# Replacements in a nanobody against a mycobacterial Nudix hydrolase

The surface this nanobody covers lies on the Nudix hydrolase domain of the 8-oxo-(d)GTP phosphatase from Mycobacterium tuberculosis. It spans strands carrying acidic, aromatic and aliphatic side chains, a helical stretch and the adjoining loops. All structures and outcomes here are computed predictions, with no affinity measured.

Target sequence: RIVYAAGAVLWRPGSADSEGPVEIAVIHRPRYDDWSLPKGKVDPGETAPVGAVREILEETGHRANLGRRLLTVTYPTDSPFRGVKKVHYWAARSTGGEFTPGSEVDELIWLPVPDAMNKLDYAQDRKVLCRFAK

Starting nanobody, numbered sequentially along the chain: EVQLLESGGGEVQPGGSLRLSCAASGFTISEAAMSWYRQAPGKQREWVSEIKKDGKTKYAESVKGRFTISRDNAKNTLYLQMSSLRAEDTAVYYCAKGPYSYSIRNPYHWGQGTLVTVKP

Predicted starting complex, target first:
């Protein structure tokens, strides 16, 4: 059985008071005490790109324009029986919005790519970010 | 009431070392992730380092290999050992409770800060 999800490297231009590099949104989930890229399951009747934009808005409060496709991460899911989860990732430029802490995501930090690479807890998320940075 | 008090800042020559301390009260430091941030004049506050509840550590790329975050659970104190200091490390350094105190919505988990000046 396949579970489809969609996520993004949500990015923004460097701030007006800095000519620094683009910044990447990294989110914290209190249930797992982890830092990761925004992602979530694709709803019934929804395409993966539409799902990615919706999950970005739900998890980060940001609207976004999807850019290029980055990659798909595939891994097994378990219990009660084995299946496969496929997460499709895009680059996504924030067009505005505001993060509000919630029960599933309680922090968001904007970081330059090297710092985001160090902040992320999972190898698969780092691979996605590496694809974005090339 | 959660309180965080940074100390150990001062002036130092390039290449020098300092150790910052953050005395915590109102909670047990080993039961929370703890972080260091810094803010240079005219810049936004930036993440420096984190120590998770299980003791795993993370560092911003600009300080990796030069700074070490640690804690002393008996003294309920967080530390930042800084070495090979550079002019760009000049900033007010803040400790923060939790992995999560970037938000303006939850600023009460920040200390007052301690100034580190690396002289040219």
């Amino acid at each position: 059985r396949i579970v489809y999800a969609a996520g993004a490297v949500l990015w923004r231009p460097g701030s007006a008071d800095s000519e620094g590099p683009v910044e990447i949104a990294v989110i914290h989930r209190p249930r797992y005490d982890d830092w990761s890229l925004p992602k979530g399951k694709v709803d019934p009747g929804e395409t993966a790109p539409v799902g990615a934009v919706r999950e970005i808005l739900e998890e980060t409060g940001h609207r976004a324009n999807l850019g290029r496709r980055l990659l798909t991460v595939t891994y097994p899911t378990d219990s009660p029986f084995r299946g496969v989860k496929k997460v499709h990732y895009w680059a996504a430029r924030s067009t505005g919005g505001e993060f509000t802490p919630g029960s599933e995501v309680d922090e968001l930090i904007w970081l330059p790519v090297p710092d985001a690479m160090n902040k992320l807890d999972y190898a698969q998320d780092r691979k996605v970010l590496c694809r974005f940075a090339k | 009431e959660v309180q965080l008090l940074e100390s150990g800042g001062g002036e130092v020559q390039p290449g020098g070392s300092l150790r910052l301390s953050c005395a915590a009260s109102g909670f047990t430091i080993s039961e929370a992730a703890m972080s260091w941030y810094r803010q240079a004049p005219g810049k936004q506050r930036e993440w420096v380092s984190e120590i998770k509840k299980d003791g795993k550590t993370k560092y911003a790329e600009s300080v990796k290999g030069r700074f070490t975050i640690s804690r002393d659970n008996a003294k309920n104190t967080l530390y930042l050992q800084m070495s090979s200091l550079r002019a760009e490390d000049t900033a007010v350094y803040y400790c923060a409770k939790g992995p999560y105190s970037y938000s303006i919505r939850n600023p009460y988990h920040w200390g007052q800060g301690t100034l580190v000046t690396v002289k040219p």

In the starting model, framework W47 rests on target L111, D115 and K119, while binder E61 meets target P114, D115 and N118. From CDR2, E50 pairs with target K119, and K52 and K58 with target D121. CDR3 reaches the strands through P99, S101 and Y102. Each mutant is compared with its parent, the best design so far.

## P99D

P99D in CDR3 is predicted to weaken binding greatly. The proline lies against target H28 and W35, whereas the mutant cannot be placed with confidence. Aspartate probably suits that aromatic patch poorly, and it also frees a backbone that proline restrains.

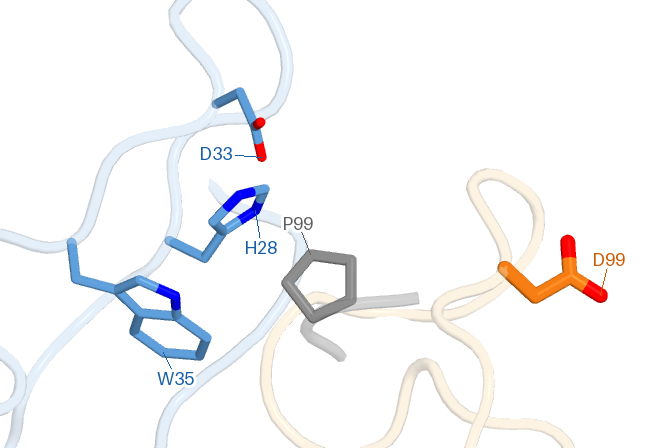
P99D overlaid on the parent's pose, with the old side chain gray, the new one orange and target H28, D33 and W35 blue. These views use one predicted model apiece and draw its polar contacts as dashes; a bond that most other predictions lack is treated as absent in the text.

## P99L

Leucine at the same position diminishes predicted binding, though less severely. No reliable pose emerges, so hydrophobicity alone does not seem to substitute for proline's fit against target H28 and W35 in this parent.

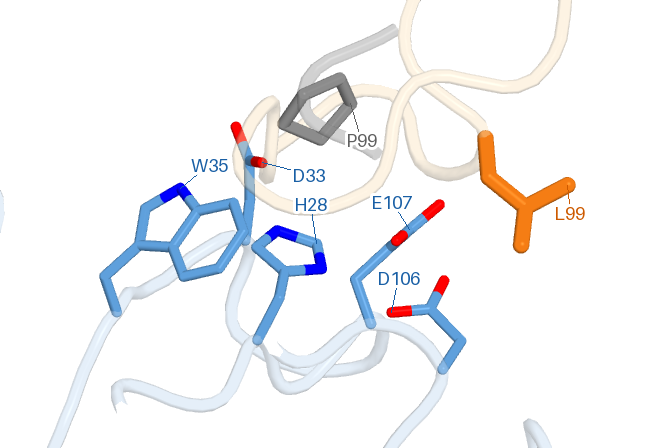
P99L on the parent's pose, with target H28, D33, W35, D106 and E107.

## K52N and Y100H

Together, K52N in CDR2 and Y100H in CDR3 are predicted to weaken binding sharply. K52 bridges to target D121 and hydrogen-bonds to the backbone of target D33, while Y100 only grazes target D106 and E107. Losing the lysine's charge and reach is the likelier cause, but the pose is uncertain and neither replacement is isolated.

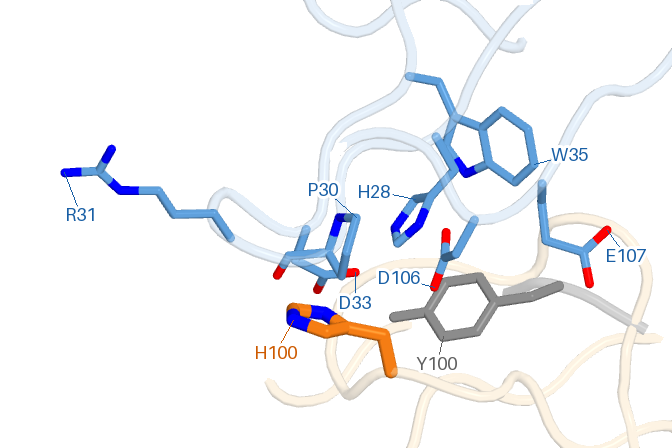
Y100H on the parent's pose, with target H28, P30, R31, D33, W35, D106 and E107.

## K58R and P99D

Combining K58R in CDR2 with P99D greatly diminishes predicted binding. The parent's K58 lies along target K119, hydrogen-bonds to its backbone and pairs with target D121. The mutant has no dependable pose, but neither does P99D alone, so we learn little about arginine.

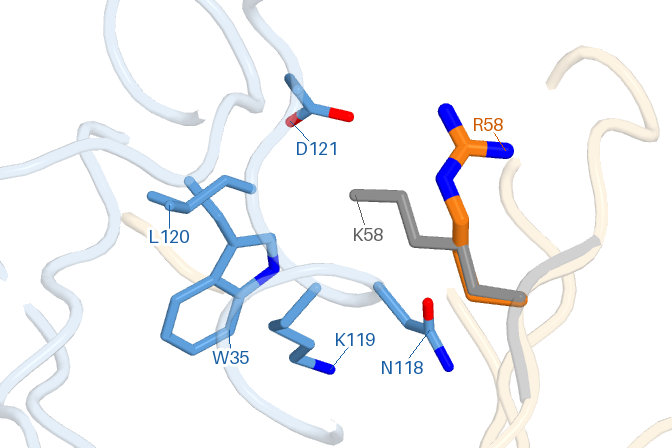
K58R on the parent's pose, with target W35, N118, K119, L120 and D121.

## K53N and P99V

The mutant carrying K53N in CDR2 and P99V is predicted to bind far more weakly. K53 only brushes target D33, so suspicion falls on losing the proline against target H28 and W35. With both replacements present and no trustworthy pose, that remains an inference.

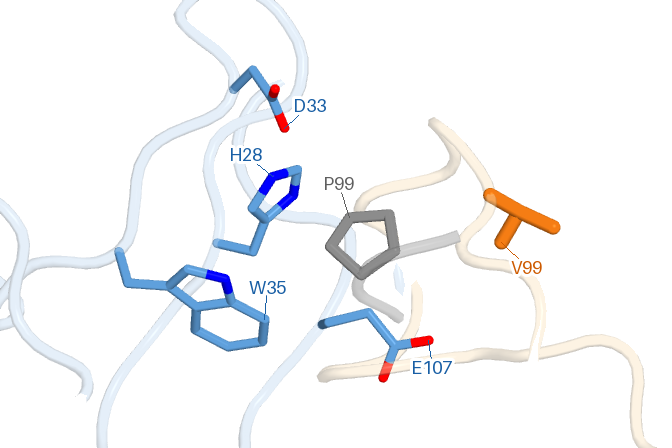
P99V on the parent's pose, with target H28, D33, W35 and E107.

## E50D and Y59N

E50D and Y59N, both in CDR2, are predicted to weaken binding, and they leave the pose unresolved. Aspartate keeps the charge of E50 but may be too short for its salt bridge to target K119. Y59 makes a backbone hydrogen bond with target N118, which asparagine could in principle retain, although losing the ring may matter too.

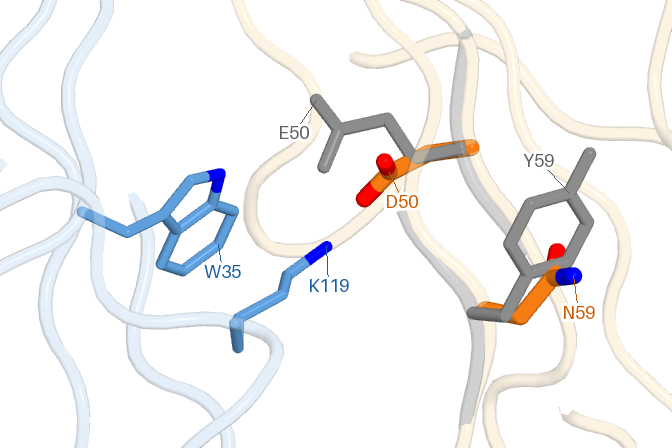
E50D and Y59N on the parent's pose, with target W35 and K119.

## P99R

Predicted binding diminishes with P99R, and no convincing arrangement replaces the proline's packing against target H28 and W35. Acidic, aliphatic and basic replacements all fare worse in this parent, suggesting that its loop depends on proline's shape or stiffness.

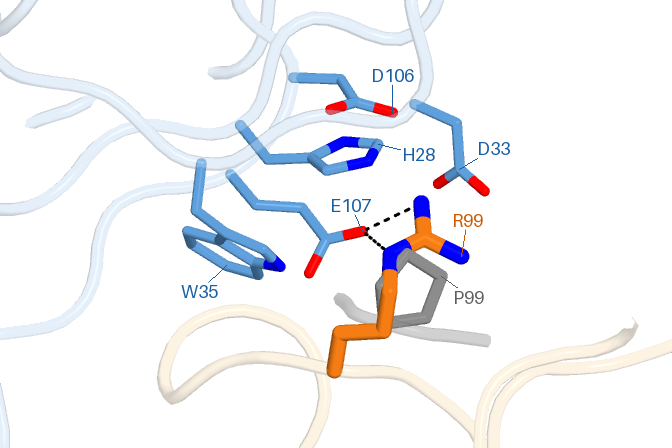
P99R with target H28, D33, W35, D106 and E107.

## G98K

G98K in CDR3 is predicted to strengthen binding. Glycine has no steady contact, whereas lysine forms salt bridges with target D106 and E107 and both packs against and hydrogen-bonds to target H28. A long cation plausibly complements these adjacent acids.

The pose also shifts. Binder S101 gains contact with target P30, and binder Y102 with target D106, while P99 leaves target H28 and W35 and W47 leaves target D115. This mutant becomes the parent.

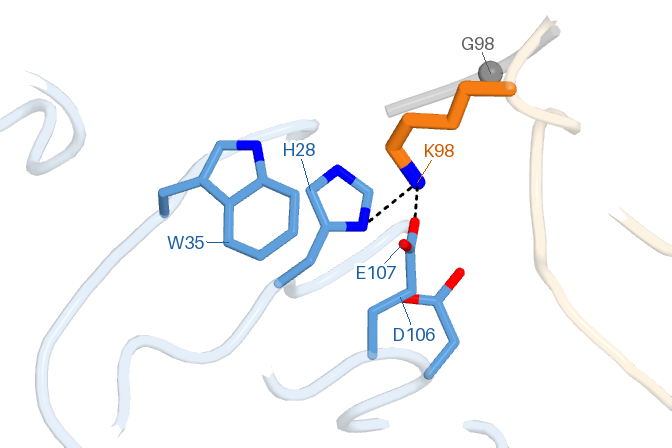
G98K with target H28, W35, D106 and E107.

## A33R and Y102I

Adding A33R in CDR1 and Y102I in CDR3 boosts predicted binding. Where alanine has no lasting contact, arginine lies against target H28 and bridges to target D33 and E107. Isoleucine trades the tyrosine's contacts with target P101, D106 and E107 for packing against target P30.

Elsewhere, binder W47 reaches target I109 and E50 hydrogen-bonds to target W35, while K98 loses target H28 and S101 loses target P30. The new salt bridges are an attractive explanation, but the replacements are not separated. Both carry forward.

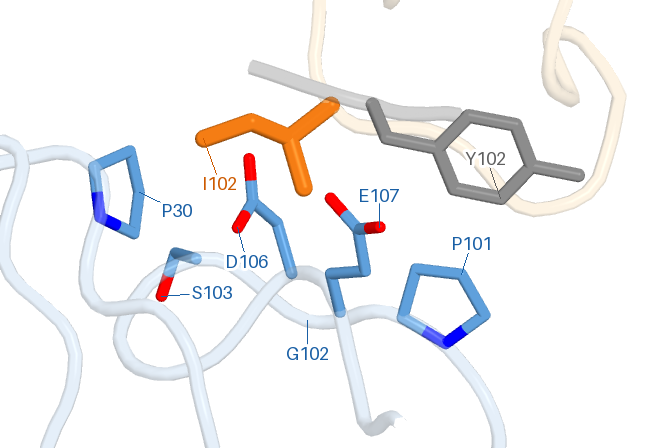
Y102I with target P30, P101, G102, S103, D106 and E107.

## P99L and I102N

The CDR3 pair P99L and I102N is predicted to strengthen binding. By now the proline has no steady target contact, which may be why leucine is tolerated here and not earlier. L99 merely skims target D106, and N102 gives up isoleucine's packing against target P30 for glancing contact with target P101, G102 and S103.

These slight contacts do not explain the gain. Nearby, binder R33 moves from target H28 to W35, approaching the like charge of target K119. Binder K98 firms up its bridge to target D106, and W47 releases target I109. Both replacements join the parent.

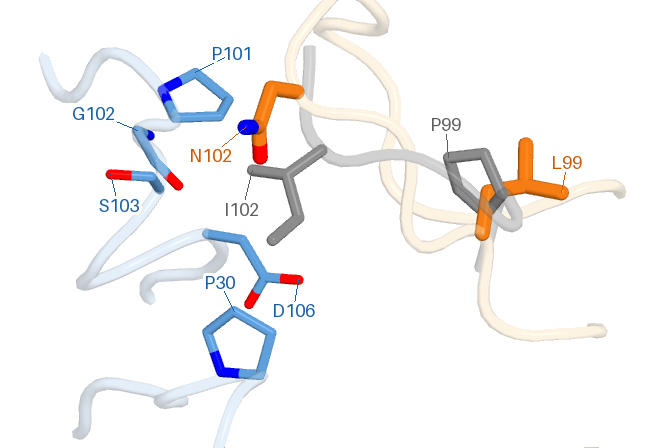
I102N and P99L with target P30, P101, G102, S103 and D106.

## E50W and Y100D

E50W with Y100D is predicted to diminish binding severely, and the mutant has no reliable pose. Tryptophan cannot reproduce the salt bridge from E50 to target K119. Binder Y100 now hydrogen-bonds to target D33, so aspartate there could set acid against acid. Either change might account for the loss.

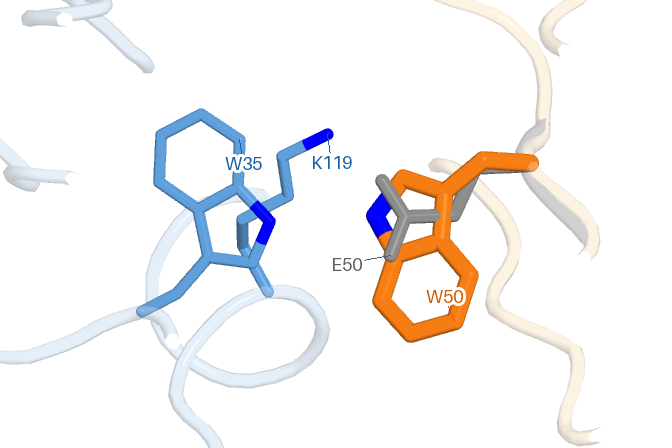
E50W on the parent's pose, with target W35 and K119.

## K56N and R105W

Predicted binding weakens greatly with K56N in CDR2 and R105W in CDR3. Binder position 56 makes no steady contact before or after. Tryptophan lies against target E98, F99 and T100 but forfeits arginine's salt bridge to that glutamate. The packing seems a poor exchange, although an indirect effect of K56N remains possible.

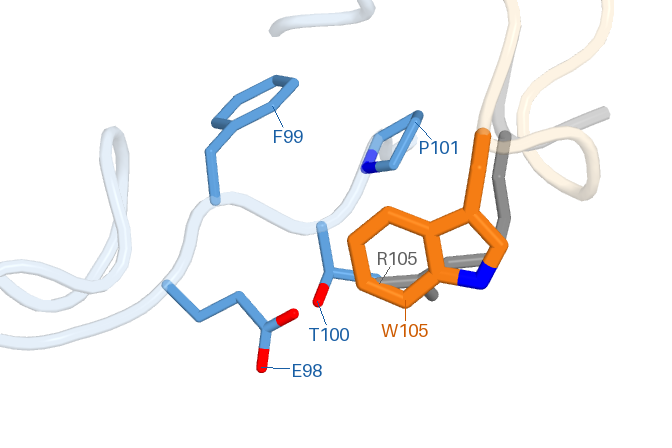
R105W with target E98, F99, T100 and P101.

## K98H

On its own, K98H is predicted to weaken binding sharply. The lysine's salt bridges to target D106 and E107 give way to a hydrogen bond with E107. Binder R105 also loses its bridge to target E98, while framework Y37 gains packing against target I109. Histidine, shorter and mostly neutral, apparently cannot serve both acids.

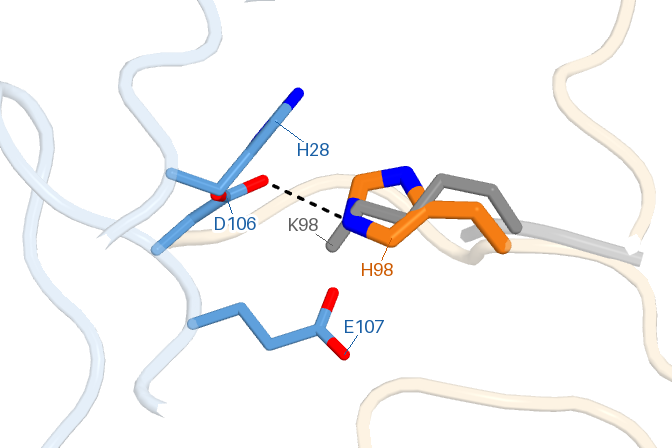
K98H with target H28, D106 and E107.

## E50R and L99I

A large drop in predicted binding follows E50R and L99I, with no clear pose. L99 hardly reaches target D106, so its replacement looks the milder one. Arginine at position 50 would turn the attraction to target K119 into repulsion.

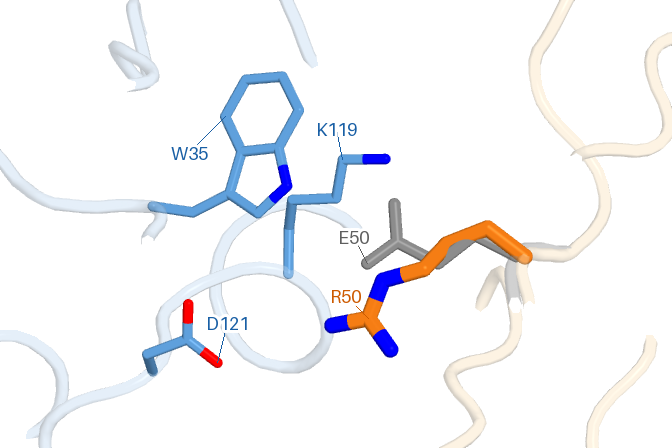
E50R on the parent's pose, with target W35, K119 and D121.

## E50F

E50F alone is predicted to diminish binding greatly, and the complex cannot be modelled confidently. Phenylalanine offers no carboxylate to target K119. This isolates position 50 and, with the other mutants there, suggests a need for both the charge and the length of glutamate.

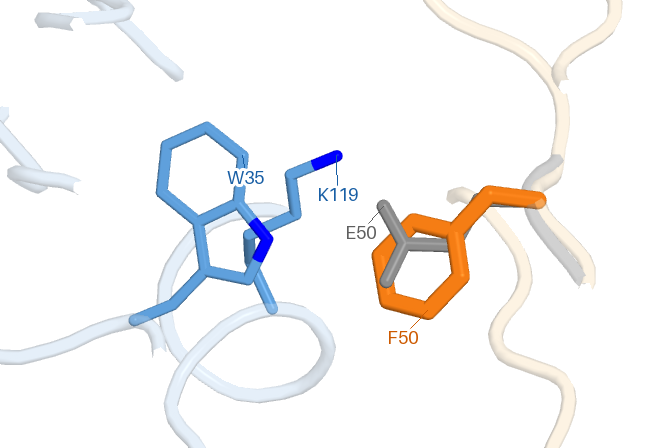
E50F on the parent's pose, with target W35 and K119.

## Y100H and Y108S

The CDR3 replacements Y100H and Y108S are predicted to weaken binding severely. Y100 hydrogen-bonds to target D33, and Y108 both hydrogen-bonds to and rests on target E107. Neither smaller successor holds a steady contact.

Binder K98 also loses its bridge to target D106 and packs against E107, while R33 returns from target W35 to H28 and W47 regains target I109. The cost cannot be divided between the tyrosines.

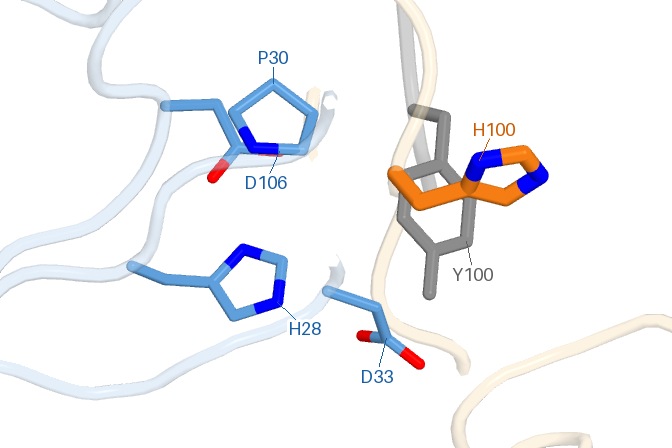
Y100H with target H28, P30, D33 and D106.

## The design with A33R, G98K, P99L and Y102N

The best design overall is the parent established by P99L and I102N. It has a confidently modelled interface and is predicted to bind far more strongly than the start.

Final sequence: EVQLLESGGGEVQPGGSLRLSCAASGFTISEARMSWYRQAPGKQREWVSEIKKDGKTKYAESVKGRFTISRDNAKNTLYLQMSSLRAEDTAVYYCAKKLYSNSIRNPYHWGQGTLVTVKP

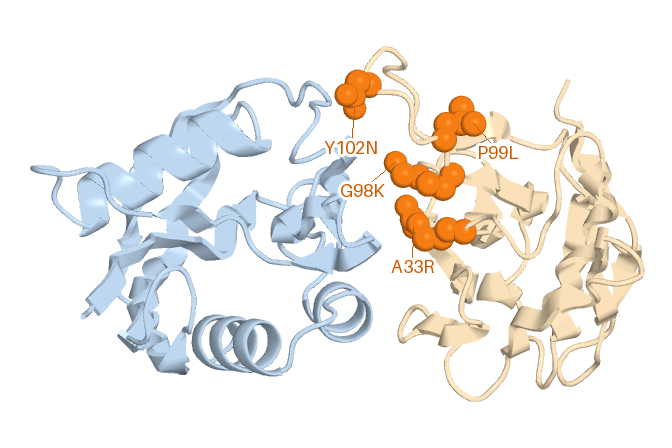
The final complex, with the target pale blue, the binder pale orange and side chains that differ from the start as orange spheres.

## What this target wants

The predictions favor long, positively charged side chains facing the target's acids. The clearest case is binder K98 against target D106 and E107. With support only from paired replacements, they also favor binder R33 against target D33 and E107, K52 against target D121, and R105 against target E98. Binder Y100 and Y108 add hydrogen bonds to target D33 and E107, respectively.

Along the helix, the models favor glutamate at binder position 50 opposite target K119. Binder W47, K58, Y59 and E61 supply the surrounding packing and polar contacts, though none is tested alone. Binder position 99 depends on context, preferring proline while it sits against target H28 and W35 and accepting leucine, alongside N102, once that contact is gone.

The changes to avoid, by these predictions, are trading a salt bridge for aromatic bulk, reversing a paired charge, and shortening the side chains that reach the target's charged groups.